# Designing a nanobody against a DUF6294 domain-containing protein

The target is a DUF6294 domain-containing protein from Pseudonocardiaceae.

Target sequence: MDPSVIMEAANASAKRLTGWTPWEFTWGLIRKGDCTMFEGAKWTLSPDGTATFDATVTSGEDDDAWVIWHVDLLDANRAILGSLATEHPVGGDWRKFVQNMPSSAERYRFRAWATFDTGLWDDIAHLKMHSSC

Starting nanobody, numbered sequentially along the chain: QVQLVESGGGLVQAGGSLRLSCAASGFTFTIPSAHWYRQAPGKEREWVAAIESIFDETHYADSVKGRFTISRDNAKNTVYLQMNSLKPEDTAVYYCNVRVLRRGRPLQRYWGQGTQVTVSA

The two are predicted to dock like this:
Amino acid sequence: MDPSVIMEAANASAKRLTGWTPWEFTWGLIRKGDCTMFEGAKWTLSPDGTATFDATVTSGEDDDAWVIWHVDLLDANRAILGSLATEHPVGGDWRKFVQNMPSSAERYRFRAWATFDTGLWDDIAHLKMHSSC
Amino acid sequence: QVQLVESGGGLVQAGGSLRLSCAASGFTFTIPSAHWYRQAPGKEREWVAAIESIFDETHYADSVKGRFTISRDNAKNTVYLQMNSLKPEDTAVYYCNVRVLRRGRPLQRYWGQGTQVTVSA
Repeated sequence: MDPSVIMEAANASAKRLTGWTPWEFTWGLIRKGDCTMFEGAKWTLSPDGTATFDATVTSGEDDDAWVIWHVDLLDANRAILGSLATEHPVGGDWRKFVQNMPSSAERYRFRAWATFDTGLWDDIAHLKMHSSC
Repeated sequence: QVQLVESGGGLVQAGGSLRLSCAASGFTFTIPSAHWYRQAPGKEREWVAAIESIFDETHYADSVKGRFTISRDNAKNTVYLQMNSLKPEDTAVYYCNVRVLRRGRPLQRYWGQGTQVTVSA
């Protein structure tokens, strides 16, 4: 397994501690070898405990995949509070998301839906994504 | 508040089919995702299938891909599991599990009571 690319979100929108306003985290360009996750990859977290991912990804090789191994929720001191949970396992792993890229000639939309413990909402300050291709 | 009732289980010969239903009732809500799990005697509960409405996706455990189809009927607040080409190893109690969202409330998770599926050789 190739080493993960571990990246904290480059930007975050203003967090609202009252109301039910979603909170957006975005990444700049991520490259691993000839794989690309284009700038603007985004996790959006809601106070209701739901999260969505949206990104555009490519590979320079056929039959490849972008893998998010897990997304860590961090407090203001960057201590790990927990991870986003999938709604289906991948290889038995409930933190893992996969976008298959059968053709090196195509761009793929990598979308995912996840959940987290709403009790963490007030403490979450940063997101760190662990990925590889 | 939200109640789930599974039905459609029973005894069937190998190669046969069954359709399980999971009917949700209660006050107004949305179901962004629903799951089927199963548990055979002496085994841990295992995930079988998921349907999520946010991206209109379905997902299946490898052991059931191509044989089982998860679906939903929003008018009836019902989730289905169509089980074809059944095998004795599919014998288990099947449970539905739904995620429920109501405006201004955290995501809630509800389990049904289970329905027995028995597949004879």

All structures and binding outcomes here are computer predictions rather than measurements.

## CDR2 and its surroundings

Step 1 makes A50T/R105Y in the binder. Ala50 in CDR2 only grazes target Glu87, and Arg105 in CDR3 brushes target Trp20 and Asp48. What consequence does the pair have for predicted binding?

Prediction: Binding becomes stronger, and this variant becomes the parent, the design on which further substitutions are made. The binder's new Thr50 hydrogen-bonds to the backbone of target Glu87. Tyr105 makes only glancing contact with target Asp48, and binder Arg109 loses its hydrogen bond to target Thr115. The new backbone bond is a plausible source of the gain, although neither substitution is tested alone.

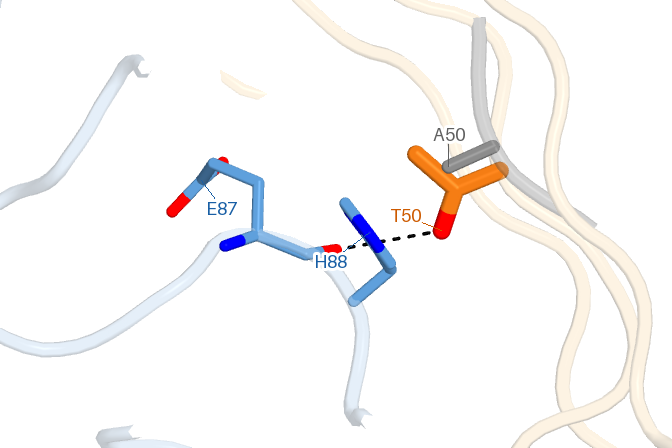
A50T beside target Glu87 and His88, with the old side chain in gray, the new one in orange and target residues in blue. Dashes in these pictures mark polar contacts in a single prediction; only those that persist from model to model count as bonds in the text.

Step 2 makes S53L at a CDR2 serine that has no steady contact with the target. Would this variant be expected to bind less well than the parent?

Prediction: Yes, far less well. Leu53 finds no steady partner either, while binder Phe55 gains a contact with target Thr52. The contacts do not explain the loss. Perhaps leucine disturbs the loop that presents the binder's Ile54 and Phe55.

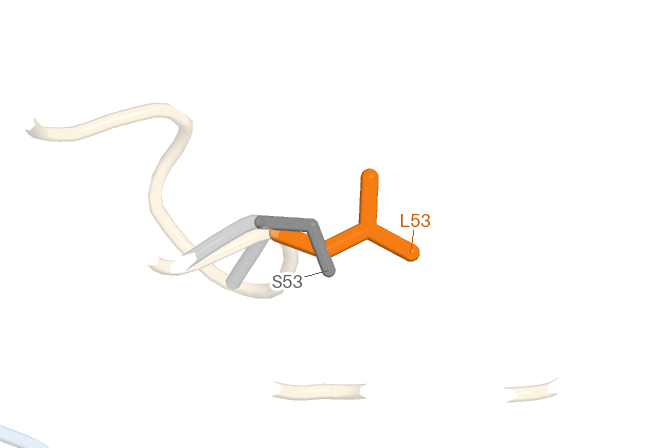
S53L, with no target residue near enough to be drawn.

## The loops facing target Asp48, Glu87 and Trp113

Step 3 concerns Leu101 in CDR3, which rests against target Asp48. If we make L101F, do we lose predicted affinity?

Prediction: Yes, it falls sharply, and the variant has no reliable binding pose. Both side chains are hydrophobic, so the likely problem is shape: a broad, rigid ring may not fit where leucine does.

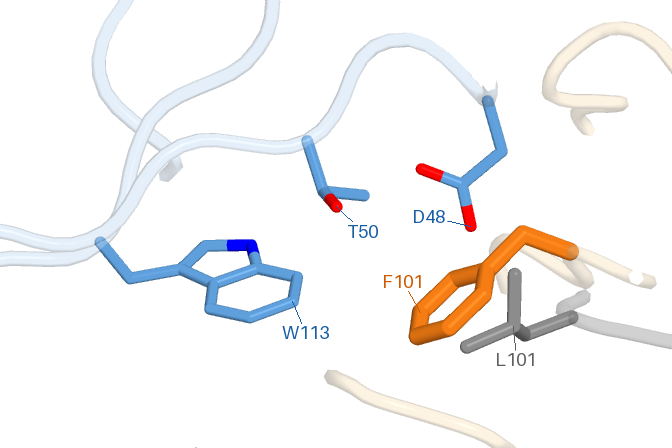
L101F with target Asp48, Thr50 and Trp113.

Step 4 makes T50L/F55G in CDR2. Binder Thr50 hydrogen-bonds to the backbone of target Glu87, and Phe55 lies across target Arg111, Ala112 and Trp113. What happens to modelled binding?

Prediction: It becomes much weaker, and the complex cannot be modelled with confidence. Leucine has no hydroxyl to offer the target backbone, and glycine removes the whole aromatic surface at position 55. Either loss could be responsible.

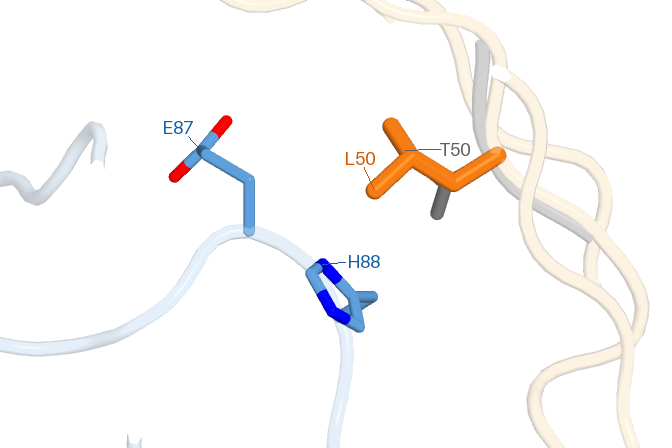
T50L near target Glu87 and His88, with the variant laid onto the parent's pose.

Step 5 makes P32A/Y105R. Pro32 in CDR1 sits against target Trp113, while Tyr105 in CDR3 skims target Asp48. Would we expect this variant to bind less well than the parent?

Prediction: Yes, much less well, with no dependable pose. Proline stiffens a loop and stacks well on aromatic rings, and alanine gives up both advantages. The starting design docks with Arg105 in place, so suspicion falls on P32A, but this pair cannot settle the matter.

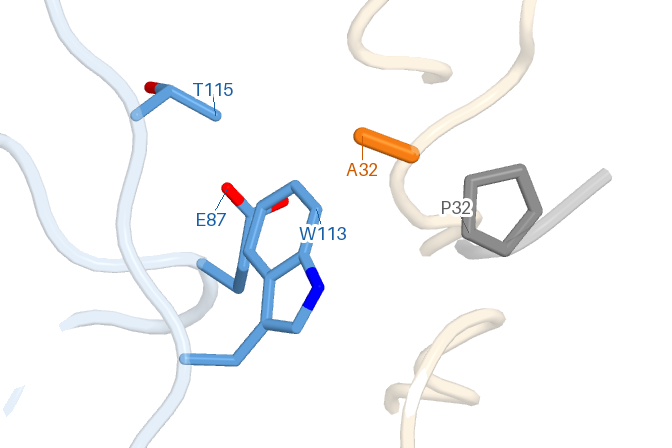
P32A with target Glu87, Trp113 and Thr115.

Step 6 involves Ile54 in CDR2, which leans on target Trp113, and Leu101 in CDR3, which touches target Asp48. If we make I54R/L101M, does predicted affinity suffer?

Prediction: Yes, it drops steeply, and the binder's placement becomes uncertain. Arginine puts a long, charged chain where a compact hydrophobic one meets the tryptophan, and methionine trades leucine's branching for flexibility. Both could loosen the fit, and their effects cannot be separated.

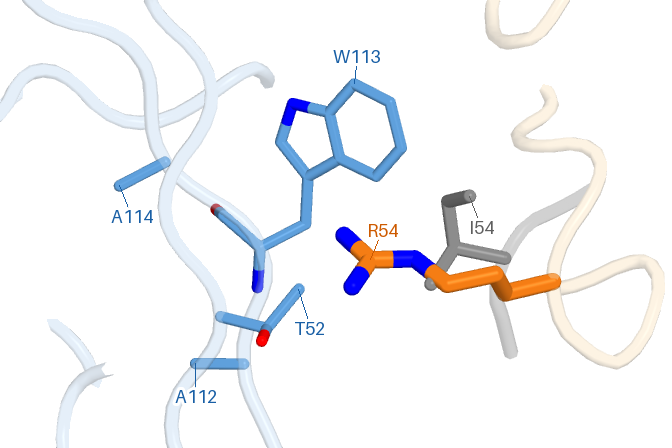
I54R near target Thr52, Ala112, Trp113 and Ala114, with the variant laid onto the parent's pose.

Step 7 makes S33H in CDR1, where the serine hydrogen-bonds to target Glu87. What does this do to predicted binding?

Prediction: Binding weakens greatly, and no convincing pose emerges. Histidine can also donate a hydrogen bond, but its ring needs much more room. The space beside target Glu87 and Trp113 probably suits only a small donor.

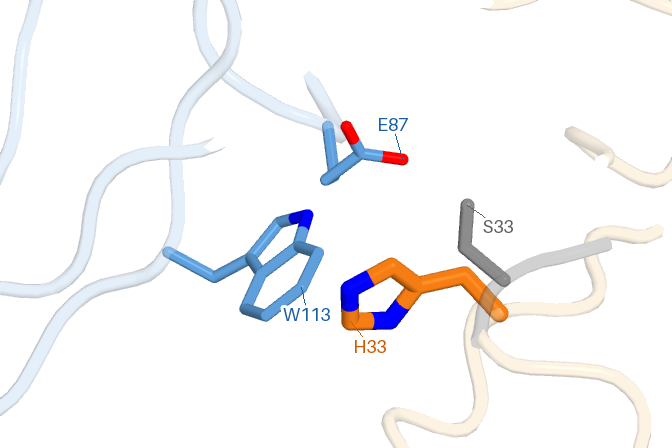
S33H with target Glu87 and Trp113.

Step 8 makes F55G/L101I. Binder Phe55 covers target Arg111, Ala112 and Trp113, and binder Leu101 contacts target Asp48. Is this variant expected to bind less well than the parent?

Prediction: Yes, far less well, and it cannot be docked with confidence. Both variants containing F55G fare badly, which is consistent with a need for the ring. Isoleucine branches closer to the backbone than leucine and may also fit poorly, so neither substitution can take the blame alone.

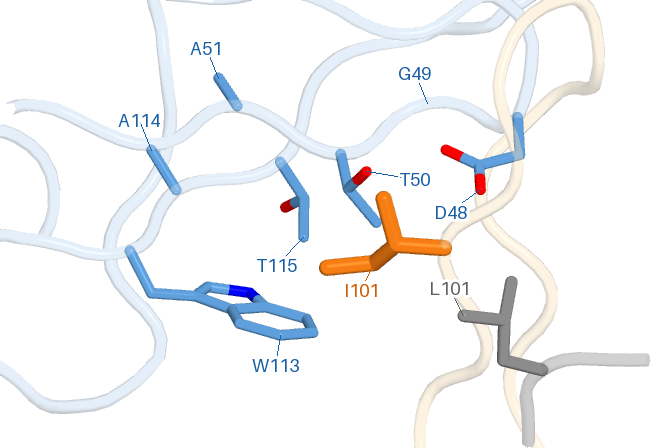
L101I near target Asp48, Thr50, Trp113 and Thr115, with the variant laid onto the parent's pose.

## The patch around target Glu87 and Trp94

Step 9 turns to His35 in CDR1, which presses against target Glu87 and hydrogen-bonds to both its side chain and its backbone. If we make H35L, do we lose predicted affinity?

Prediction: No, we gain it, and this variant becomes the parent, retaining A50T/R105Y. Leu35 gives up the histidine's bonds and nestles against target Trp94. Binder Thr50 now also packs against target Glu87, while binder His59 loses its hydrogen bond to target His88.

Target Glu87 still has polar partners in the binder's Ser33, Thr50 and Arg99. The histidine may therefore be dispensable, leaving its position better used for a hydrophobic contact with the tryptophan.

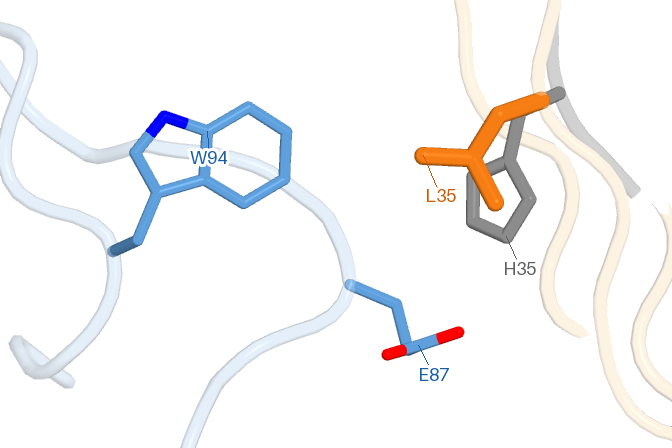
H35L with target Glu87 and Trp94.

## Contacts from CDR3 and CDR2

Step 10 makes P106W in CDR3, where the proline rests on target Thr118. What is the consequence for modelled binding?

Prediction: Binding becomes far weaker, with no well-defined pose. Tryptophan may be too bulky here. Removing proline could also loosen the backbone just before binder Leu107, which forms a backbone hydrogen bond with target Asp48.

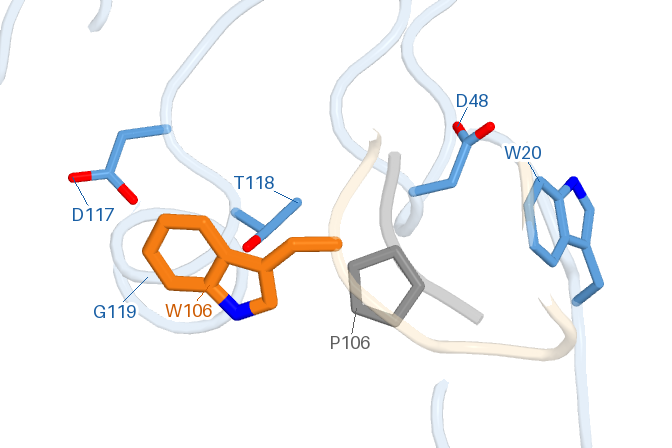
P106W with target Trp20, Asp48, Asp117, Thr118 and Gly119.

Step 11 makes T50N/Y105H. Binder Thr50 both touches target Glu87 and bonds to its backbone, while binder Tyr105 lightly brushes target Trp20 and Asp48. Would the variant be predicted to bind less well than the parent?

Prediction: Yes, by a wide margin, and its pose is unreliable. Asparagine remains polar, but it holds its donor farther out and lacks threonine's methyl group. That could spoil the fit against target Glu87, though Y105H may contribute too.

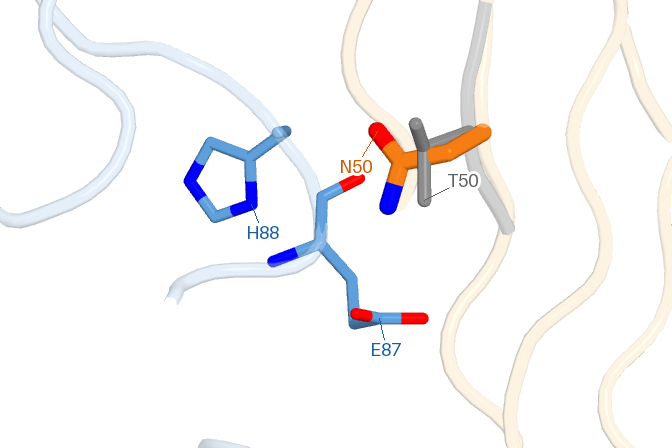
T50N near target Glu87 and His88, with the variant laid onto the parent's pose.

Step 12 returns to binder Phe55, which lies on target Arg111, Ala112 and Trp113. If we make F55Y, do we give up predicted affinity?

Prediction: Yes, a great deal, and the model no longer settles on a pose. The only addition is a hydroxyl, which may collide with the target or be buried without a partner. Together with the glycine variants, this suggests that the site prefers a nonpolar ring of phenylalanine's size.

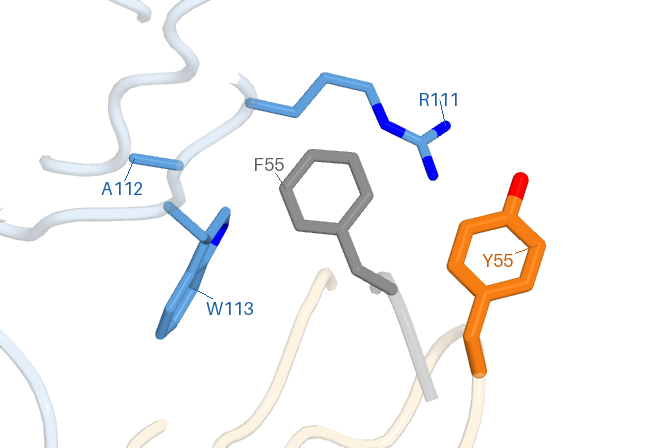
F55Y near target Arg111, Ala112 and Trp113, with the variant laid onto the parent's pose.

## The residues around target Glu87 and Thr115

Step 13 makes T50N/R99Y. Both binder residues pack against target Glu87: Thr50 bonds to its backbone, and Arg99 in CDR3 forms a salt bridge with its side chain. How does predicted binding respond?

Prediction: It becomes much weaker, without a trustworthy pose. Tyrosine cannot supply the positive charge that balances the glutamate. However, T50N also appears in the poor variant of step 11, so the cost of losing the salt bridge itself is unknown.

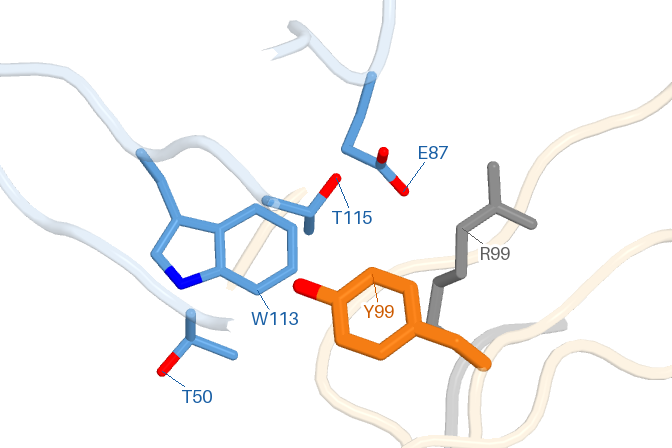
R99Y near target Thr50, Glu87, Trp113 and Thr115, with the variant laid onto the parent's pose.

Step 14 makes L35Y in CDR1, replacing the leucine that contacts target Trp94. Should we expect this variant to bind less well than the parent?

Prediction: Yes, far less well, and no credible pose is found. Histidine and leucine both allow a modelled complex, so the longer tyrosine probably exceeds the available space. An aromatic neighbour on the target does not guarantee room for a large ring.

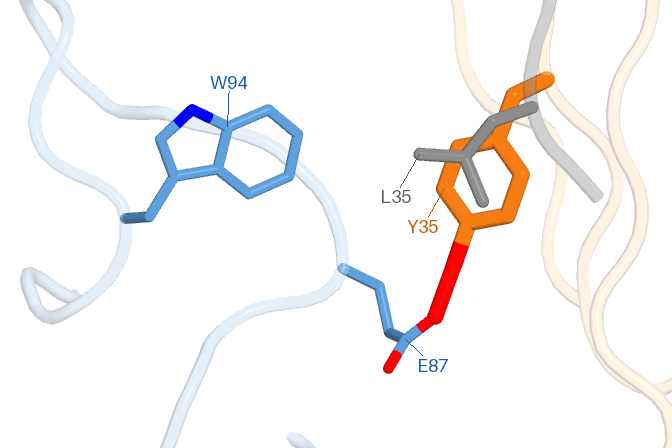
L35Y with target Glu87 and Trp94.

Step 15 concerns Leu107 in CDR3, which packs against target Thr50 and Thr115 and makes a backbone-to-backbone hydrogen bond with target Asp48. If we make L107F, is predicted affinity lost?

Prediction: Yes, it falls heavily. Phe107 still touches target Thr115, but the backbone bond and the contact with target Thr50 disappear. Binder Glu52 trades its hydrogen bond to target His88 for bonding and packing with target Trp113, and binder Arg99 gains a bond to target Thr115. The ring seems to push CDR3 out of position, and the new contacts apparently do not compensate.

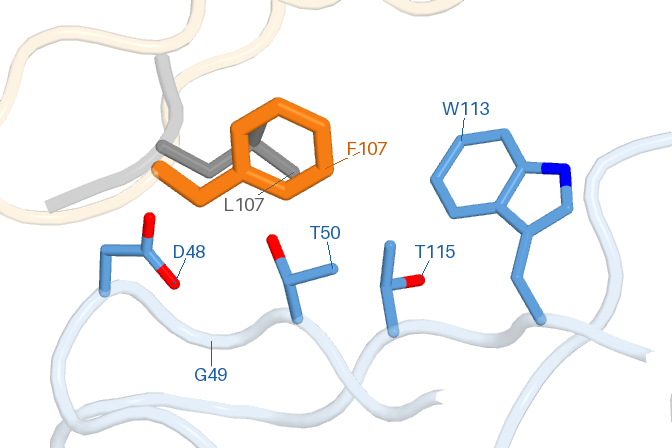
L107F with target Asp48, Gly49, Thr50, Trp113 and Thr115.

Step 16 makes T50S/Y105D. Binder Thr50 provides packing and a hydrogen bond at the backbone of target Glu87, and binder Tyr105 grazes target Trp20 and Asp48. What consequence does this pair have for computed binding?

Prediction: Binding becomes far weaker. Ser50 hardly reaches target Glu87, and Asp105 only brushes target Asp117. Binder Glu52 loses its bond to target His88, and the contact with target Thr115 passes from binder Leu107 to Arg99. Threonine's methyl may be needed to orient its hydroxyl, or Asp105 may be repelled by the nearby target aspartates, or both.

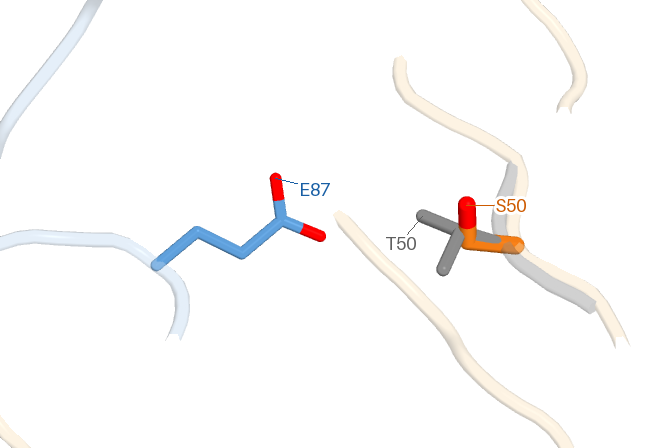
T50S beside target Glu87, with the parent laid onto the variant's pose.

## What this target wants from a binder

The best design comes from step 9 and carries H35L/A50T/R105Y. It is predicted to bind far better than the starting nanobody, with a confidently modelled interface.

Final sequence: QVQLVESGGGLVQAGGSLRLSCAASGFTFTIPSALWYRQAPGKEREWVATIESIFDETHYADSVKGRFTISRDNAKNTVYLQMNSLKPEDTAVYYCNVRVLRRGYPLQRYWGQGTQVTVSA

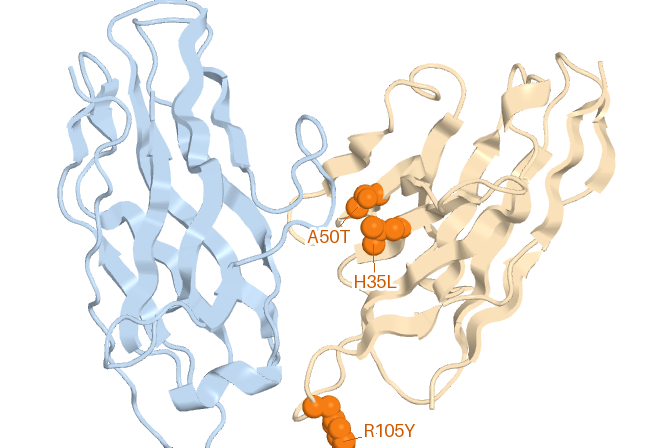
The whole final complex, with the target in pale blue, the binder in pale orange and the side chains that differ from the start as orange spheres.

Around target Glu87, the predictions favor compact hydrogen-bond donors and a positive charge: the binder's Ser33, Thr50 and Arg99. Next to them, they favor a medium-sized hydrophobic residue, binder Leu35, against target Trp94. Binder Trp47 covers target His88, Pro89 and Trp94, while binder Glu52 and His59 also engage His88, although these positions are untested.

At target Trp113, the favored surface is nonpolar and closely fitted, built from the binder's Pro32, Ile54 and Phe55. In CDR3, the predictions favor Leu101 against target Asp48, Pro106 against target Thr118, and Leu107 against target Thr50 and Thr115, with its backbone bonded to Asp48. The evidence for binder positions 32, 50, 54, 99 and 105 comes only from paired substitutions, so their individual preferences are less certain.

Above all, the predictions argue against added bulk. Larger rings at binder positions 33, 35, 101, 106 and 107 each cost a great deal of predicted affinity, as do a hydroxyl on Phe55 and a leucine at the non-contacting position 53. They favor side chains that fit the available space, even when that means giving up a hydrogen bond.